A glycine in the middle of a helix marked the binding site on Protein UXT homolog from Dictyosteliaceae. Having no side chain, it left a shallow hollow among leucines and an isoleucine, with polar and charged residues around the edges.

Target sequence: MVSHSHSHTHQNQKDIEKEKLLKERLDSIKYYETFINETLNVDLNKSIEDREKVLENLENYLELKSNIELLIENKMDSMKTMINLGSECYVKARVQDTSYIYVDIGLGIHVKYTLEEAIKFINEKETFLNKTVENQTKKINQIKTKIDLIQNGLKELKHLE

Starting minibinder, 83 residues: MSLFPYMLFFIAFVFLLFDDDDDDDDDDLKEQASTFLDIIRLLRGGEEEEAEEIFEELVSSKSPSFQRKASRFFEEMLEEARR

Computed backbone of the complex, before any changes:
């Protein structure tokens, strides 16, 4: 009776210790999963979102450039075909009024440019934004590599048991 | 024998690689991380002298700050392996 009761108490102690050890392993796995999800994946998603915003800005500038190039082409055609309708006088006045445009350079600030100045600004902005995208892509790839290294390395370490 | 300390040191080493090496490409980073895993395997297998030799070669080209931090990780892993 006493030996049997003592044996039961010792067995319960071993079961409690086994459950505690298993819980510690599950908490360790949860810690790594939480760290990856709450830190690295969040950083990855933010970096991707930031790059998407820069790419959208780049697309908007390239569209503006295309429209300015069309304005320059149409201005030349309009000047050569001034014998068209009464809109020729209107087009002449509009061409003189549209010899410059306002370009959003950021923070809601608009700058008055001639058409040639606007194209030059856009080309310089395109070069800068492309460098920004390149750096953001490098950062995104570094975060992806870090996630892959951690996940694969932890998987290999688990096989050492 | 718990793997948890080794998992923590491996994560810390990966972060250290990215903080100190702007010039390394992905293949170099993968090789360095794999070498650190080999060091862990050697330490758990009782091959302390080989693990130390490989560790010293791994960090030999790194900055003094990197070497100091990585050496602390190695010393703590060595103590864990001896328990």
């Amino acid at each position: 009776m006493v030996s049997h009761s003592h044996s039961h108490t010792h067995q319960n102690q071993k079961d409690i210790e086994k459950e505690k050890l298993l819980k510690e392993r599950l908490d360790s796995i949860k810690y790594y999963e939480t760290f990856i999800n709450e830190t690295l994946n969040v950083d990855l998603n933010k970096s991707i979102e930031d790059r998407e915003k820069v790419l959208e800005n780049l697309e908007n500038y390239l569209e503006l450039k295309s429209n300015i190039e069309l304005l320059i082409e149409n201005k030349m055609d309009s000047m050569k075909t001034m014998i068209n309708l009464g809109s020729e006088c209107y087009v002449k006045a509009r061409v003189q009024d549209t010899s410059y445009i306002y370009v959003d350079i950021g923070l809601g600030i608009h700058v008055k440019y001639t058409l040639e100045e606007a194209i030059k600004f856009i080309n310089e902005k395109e070069t800068f934004l492309n460098k920004t995208v390149e750096n953001q892509t490098k950062k995104i790839n570094q975060i992806k590599t870090k996630i892959d290294l951690i996940q694969n390395g932890l998987k290999e370490l688990k096989h050492l048991e | 024998m718990s793997l948890f300390p080794y998992m923590l040191f491996f994560i810390a080493f990966v972060f250290l690689l990215f903080d100190d090496d702007d010039d390394d490409d992905d293949d170099d980073l993968k090789e360095q991380a794999s070498t650190f895993l080999d060091i862990i395997r050697l330490l758990r297998g009782g091959e302390e002298e080989e693990a130390e030799e490989i560790f010293e070669e791994l960090v030999s080209s790194k900055s003094p700050s990197f070497q100091r931090k990585a050496s602390r990780f190695f010393e703590e892993m060595l103590e864990e392996a001896r328990r």

Nothing was tested at the bench, so the structures and all effects on binding were computed predictions. The binder's first two helices lay across this glycine, target G153, and its neighbours L149, I150, L154 and L157. Each variant made swaps in the binder and was compared with the baseline, the best design up to that point. Its swaps were kept only if it improved on that design.

## Variant 1: L3F, D26N

Binder L3, early in helix 1, touched target L157, K158, L160 and E161, while binder D26 in helix 2 hydrogen-bonded to target T145. Together, L3F and D26N were predicted to diminish binding. N26 kept the hydrogen bond, and F3 retained every partner except target L160. The rigid ring may have fitted less well than leucine, although neither swap was isolated.

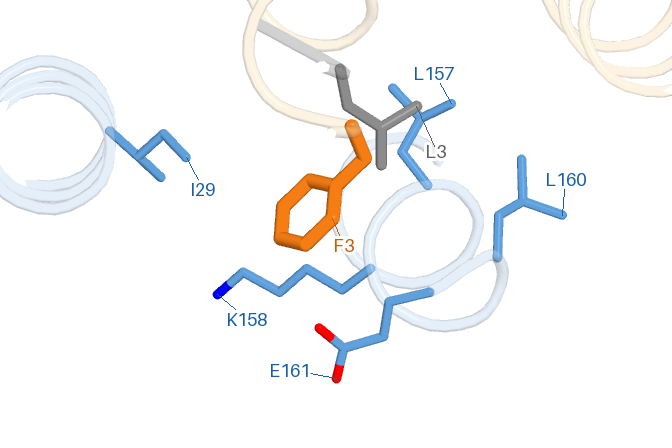
L3F beside target L157, K158, L160 and E161, with the old side chain gray, the new one orange and target residues blue. Here and below, any dashes link polar atoms that lie close in one sampled model; the text follows the consensus of the predictions, so the two can differ.

## Variant 2: F18N, L37Y

F18N replaced a helix 1 ring lying against target Q142, T145, K146 and L149, and L37Y enlarged a helix 2 leucine resting on target G153 and L157. Predicted binding diminished sharply, and the binder could not be placed reliably. Lost nonpolar surface at position 18 or crowding at 37 could have been responsible.

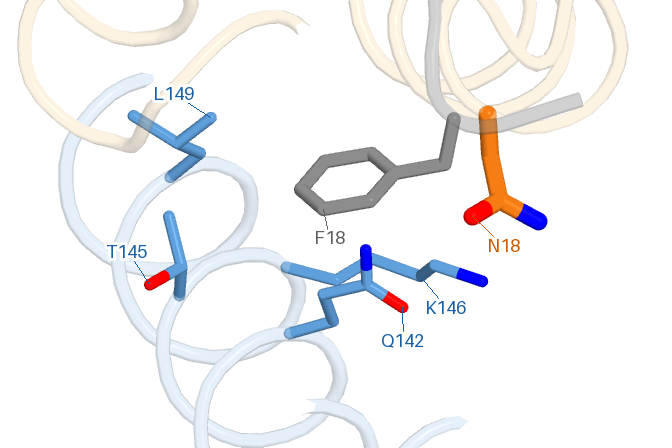
F18N, overlaid on the baseline pose, near target Q142, T145, K146 and L149.

## Variant 3: F10M, F18M

Methionine replaced binder F10, which covered target L149, G153 and L157, and binder F18, which spanned target Q142 to L149. The pair was predicted to diminish binding. No dependable arrangement emerged, but since methionine is also nonpolar, ring shape probably mattered at one or both positions.

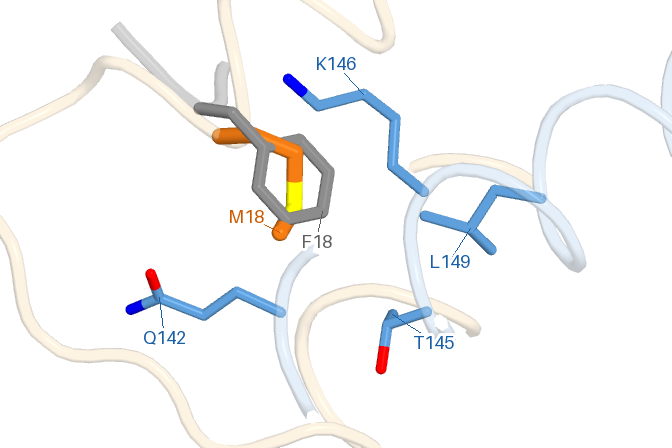
F18M with target Q142, T145, K146 and L149.

## Variant 4: L3A, L8Q, I11W, V14Q

In helix 1, L3 met the target's C-terminal residues, L8 grazed target Y32, and I11 and V14 touched target L154 and I150, respectively. The four swaps were predicted to diminish binding greatly, leaving the pose uncertain. A bulky tryptophan and a polar glutamine may both have been poor matches for the target's nonpolar ridge.

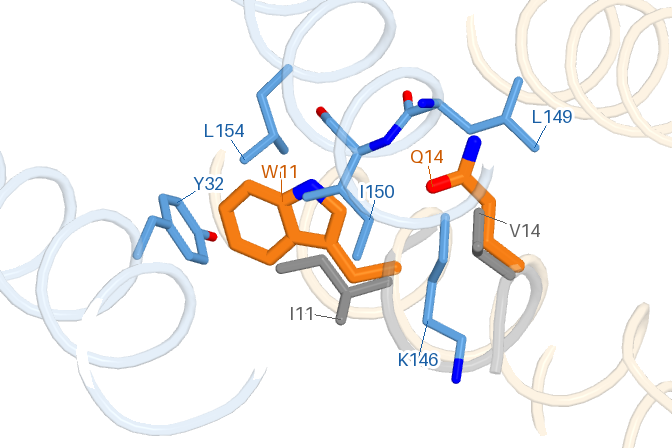
I11W and V14Q, overlaid on the baseline pose, near target Y32, I150 and L154.

## Variant 5: M7N, I11R, V14I, L37G

Binder M7 lay against target L154, L157 and K158, while binder I11, V14 and L37 together covered target I150, G153, L154 and L157. With all four swapped, modelled binding diminished steeply. The new contacts could not be established. Polar groups at 7 and 11 probably resisted burial, and glycine may have loosened helix 2.

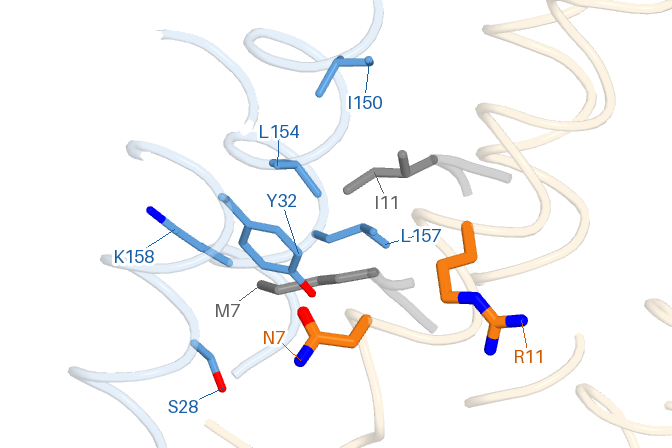
M7N and I11R, overlaid on the baseline pose, near target I150, L154 and L157.

## Variant 6: L3Y, F10M, D26F, R41K

Binder L3 sat by the target's C-terminus, F10 over target G153 and D26 on target T145, while R41 in helix 2 formed a salt bridge with target E156. This combination was predicted to diminish binding. K41 preserved the bridge, and Y3 added target I29 and a backbone hydrogen bond with target E161. However, M10 lost target L149, F26 moved from target T145 to N141 and Q142, and binder L37 left target G153. Those losses may have outweighed the gains.

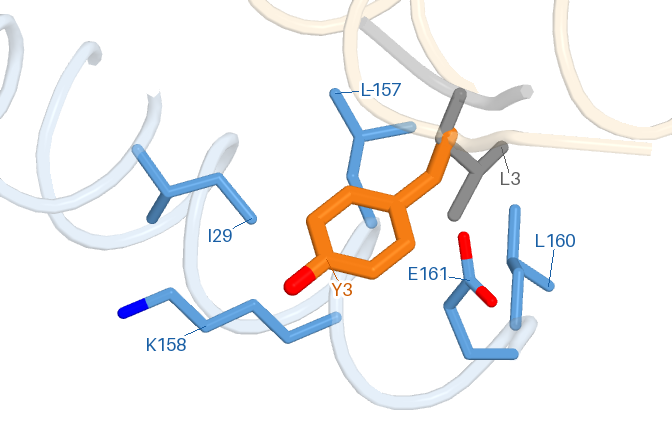
L3Y with target I29, L157, K158 and E161.

## Variant 7: V14F

V14F put a ring in place of the small valine that touched target I150. This swap alone was predicted to diminish binding severely. No reliable pose remained, and the likeliest explanation was too little room for phenylalanine between the helices.

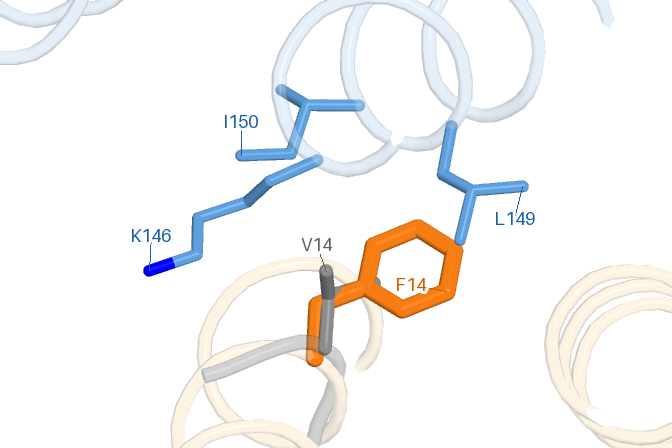
V14F, overlaid on the baseline pose, near target K146, L149 and I150.

## Variant 8: L8K, F15P

Binder L8 only brushed target Y32, whereas binder F15 leaned on target K146. Swapping them for lysine and proline greatly diminished predicted binding and left the complex unresolved. Proline lacks the backbone hydrogen that a helix needs, so it may have distorted helix 1 as well as removing a ring.

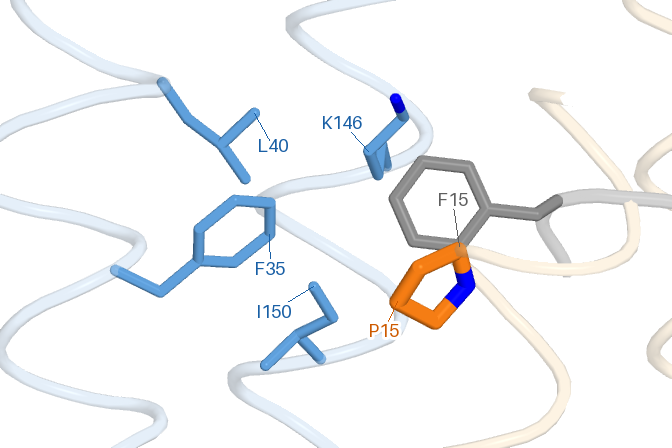
F15P with target F35, L40, K146 and I150.

## Variant 9: M7W, F10G, I11W, V14L

These swaps reshaped the central face of helix 1, which had covered target L149, I150, G153, L154, L157 and K158. Binding was predicted to diminish markedly, with no trustworthy placement. Three larger side chains and a gap at position 10 probably spoiled the match between the surfaces.

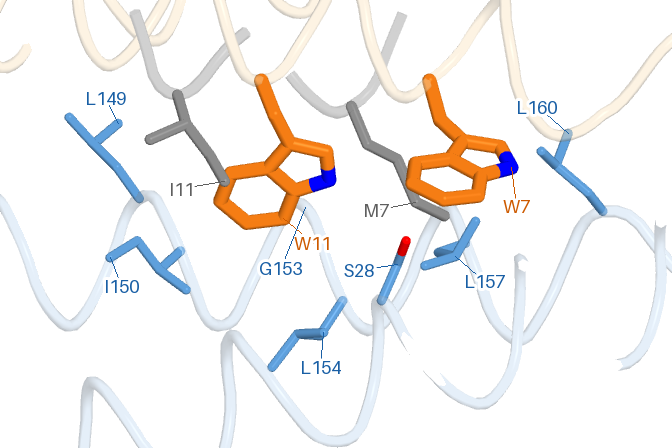
M7W and I11W with target I150, G153, L154 and L157.

## Variant 10: L37Q

L37Q introduced an amide where leucine had rested on target G153 and L157. The swap was predicted to diminish binding. Q37 hydrogen-bonded to the backbone of target G153 but gave up both packing contacts, suggesting that nonpolar coverage was worth more here than the added bond.

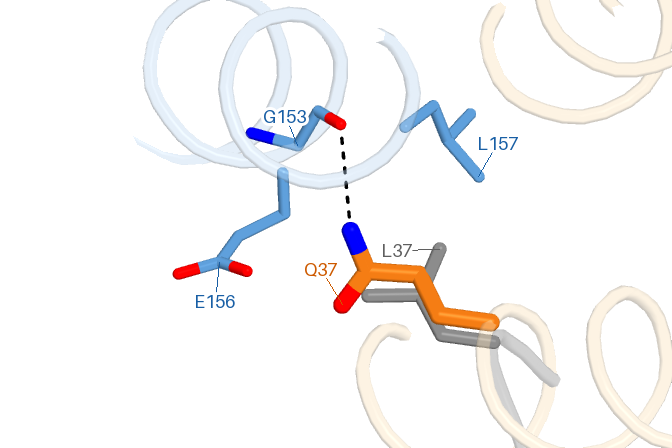
L37Q with target G153, E156 and L157.

## Variant 11: D22Q, D26N

Two binder acids became amides: D22, in a loop without lasting target contact, and D26, the partner of target T145. Predicted binding was essentially unchanged. Q22 stayed free and N26 kept the hydrogen bond, so neither negative charge seemed necessary. The starting design remained the baseline.

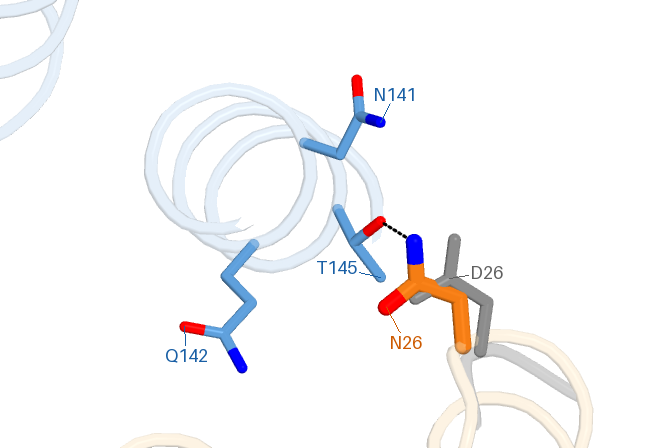
D26N with target N141, Q142 and T145.

## Variant 12: F18S, R41Q

F18S removed the ring beside target Q142, T145, K146 and L149, and R41Q neutralized the arginine that paired with target E156 and touched L160. Computed binding diminished strongly, and the binder found no clear position. Losing a broad packing surface and a salt bridge at opposite ends of the site was a plausible cause.

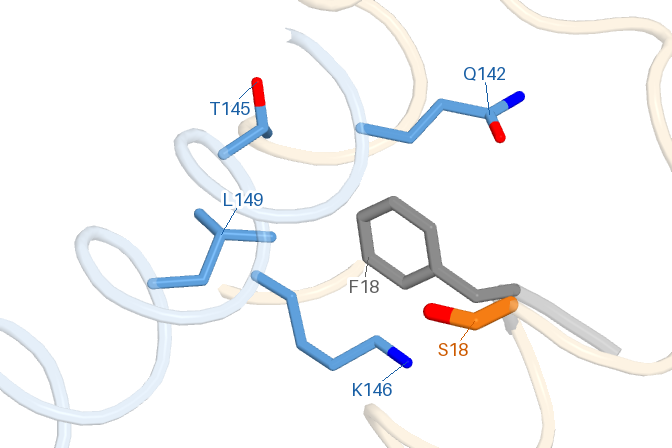
F18S, overlaid on the baseline pose, near target Q142, T145, K146 and L149.

## Variant 13: S2T, Y6A, F10Y, D26N

Binder S2 and Y6 skimmed target E161 and L157, respectively, F10 covered target L149, G153 and L157, and D26 bonded to target T145. The set was predicted to boost binding and became the baseline.

Y10 kept the ring's contacts and added a hydrogen bond to the backbone of target L149. A6 settled against target L157, while T2 and N26 behaved like their predecessors. Binder R44 gained a salt bridge with target E161, although binder L3, F4 and M7 lost target L160, S28 and L157, respectively. Adding a polar bond while keeping the ring may have helped, but no single swap could be credited.

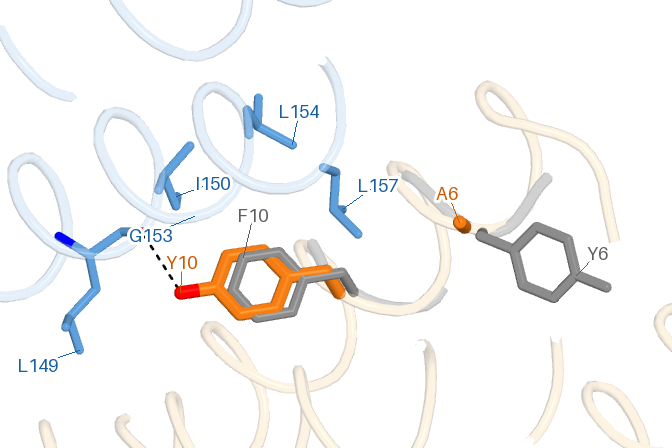
F10Y and Y6A with target L149, G153 and L157.

## Variant 14: I11V

I11V shortened by one carbon the binder side chain that touched target L154. The model predicted a boost in binding, and the swap was carried forward. V11 reached target Y32 and I150 as well as L154. Elsewhere, binder L3 gained target I29 and binder K30 lost target T145. The smaller, still nonpolar branch probably let helix 1 seat more closely.

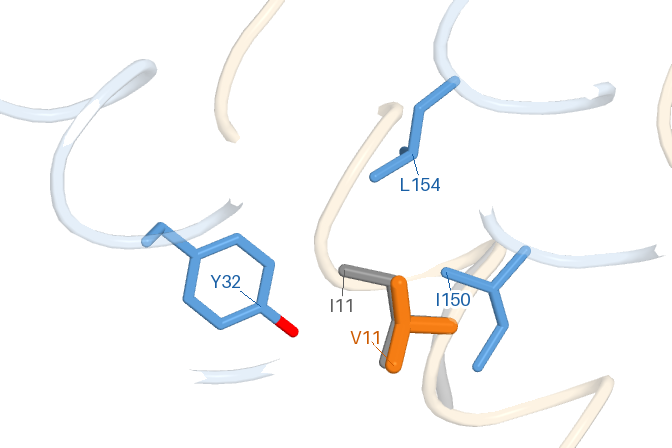
I11V with target Y32, I150 and L154.

## Variant 15: M7K, L29I, K30W, L37H

Binder M7 now touched target I29, E33 and L154. In helix 2, K30 and, marginally, L29 met target L149, while L37 lay on target G153, E156 and L157. Swapping all four was predicted to diminish binding heavily. No pose was dependable, but polar side chains at 7 and 37 again seemed poorly suited to the target's leucines.

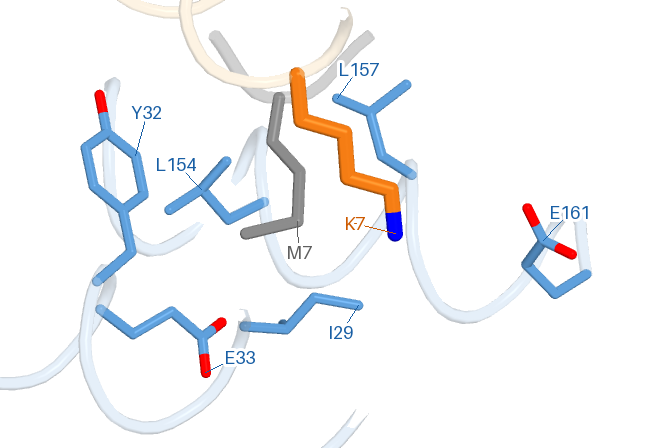
M7K, overlaid on the baseline pose, near target I29, E33 and L154.

## Variant 16: Y10F, F18Y, A33E, R41A

Binder Y10, F18 and A33 all contacted target L149, with Y10 also bonding to its backbone, and binder R41 paired with target E156. These swaps diminished predicted binding by a wide margin, leaving the geometry in doubt. They removed the hydroxyl at 10 and the charge at 41, and may have pressed glutamate against a leucine, though the effects could not be separated.

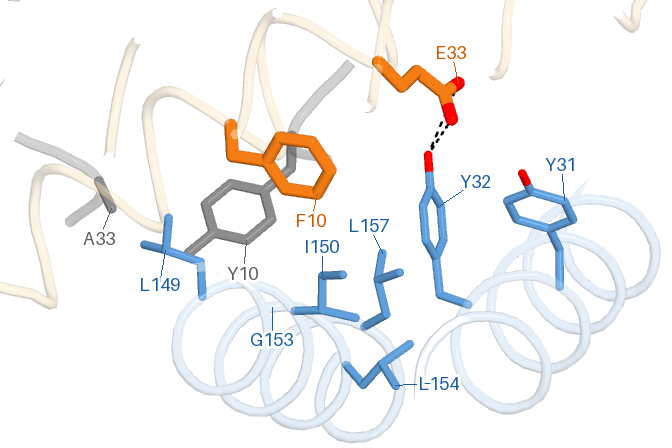
Y10F and A33E with target L149, I150, G153 and L157.

## Variant 17: N26K, R44H

In helix 2, N26 hydrogen-bonded to target T145 and R44 formed a salt bridge with target E161. N26K with R44H was predicted to boost binding, and both were kept. K26 still touched target T145 but traded its hydrogen bond for a salt bridge with target D148. H44 gave up the bridge, lay against target L160 and bonded to the backbone of target E161.

Helix 1 contacts also shifted: L3 and F4 gained target S28, F4 gained target Y31, A6 lost target L157, and M7 lost target I29 and E33. Better matching at either edge of the site could have explained the result.

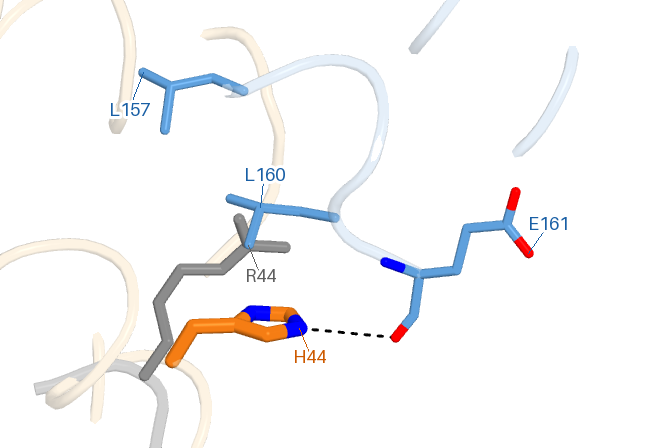
R44H with target L157, L160 and E161.

## The final design

Variant 17 was the best overall. Relative to the start, its S2T, Y6A, F10Y, I11V, D26K and R44H swaps were together predicted to boost binding greatly, and its interface was modelled with confidence.

Final sequence: MTLFPAMLFYVAFVFLLFDDDDDDDKDDLKEQASTFLDIIRLLHGGEEEEAEEIFEELVSSKSPSFQRKASRFFEEMLEEARR

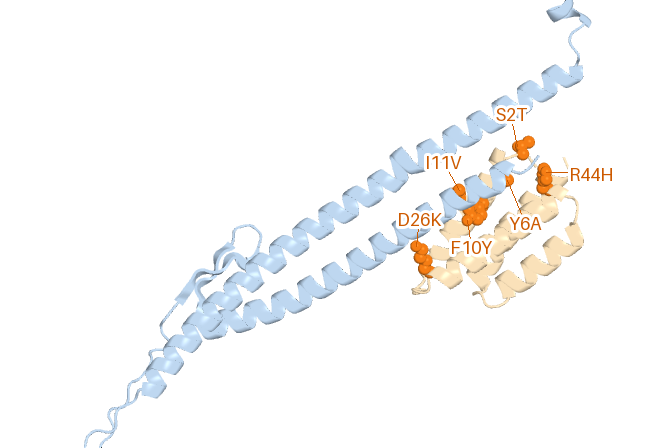
The final complex, with the target pale blue, the binder pale orange and side chains that differ from the start as orange spheres.

## What the target favored

The predictions favored a closely fitted nonpolar centre. On binder helix 1, this meant aliphatic L3 and M7 by target L157, a ring at 10 over target G153, small valines at 11 and 14, and F18 by target T145 and K146. Binder F4 and F15 added aromatic contacts with target Y32 and F35. On helix 2, leucine was preferred at 37, flanked by A33 and I40, though I40 and F4 were never varied.

Polar groups fared best where they supplemented this packing: binder Y10 toward the target backbone, K26 and R41 opposite target D148 and E156, and H44 at the target's C-terminus. These preferences came from combined swaps. Single swaps argued against a large ring at binder position 14 and an amide at 37. With less certainty, the predictions also disfavored rings at 3, polar or very bulky residues at 7 and 11, proline in helix 1, and loss of the ring at 18 or the positive charge at 41.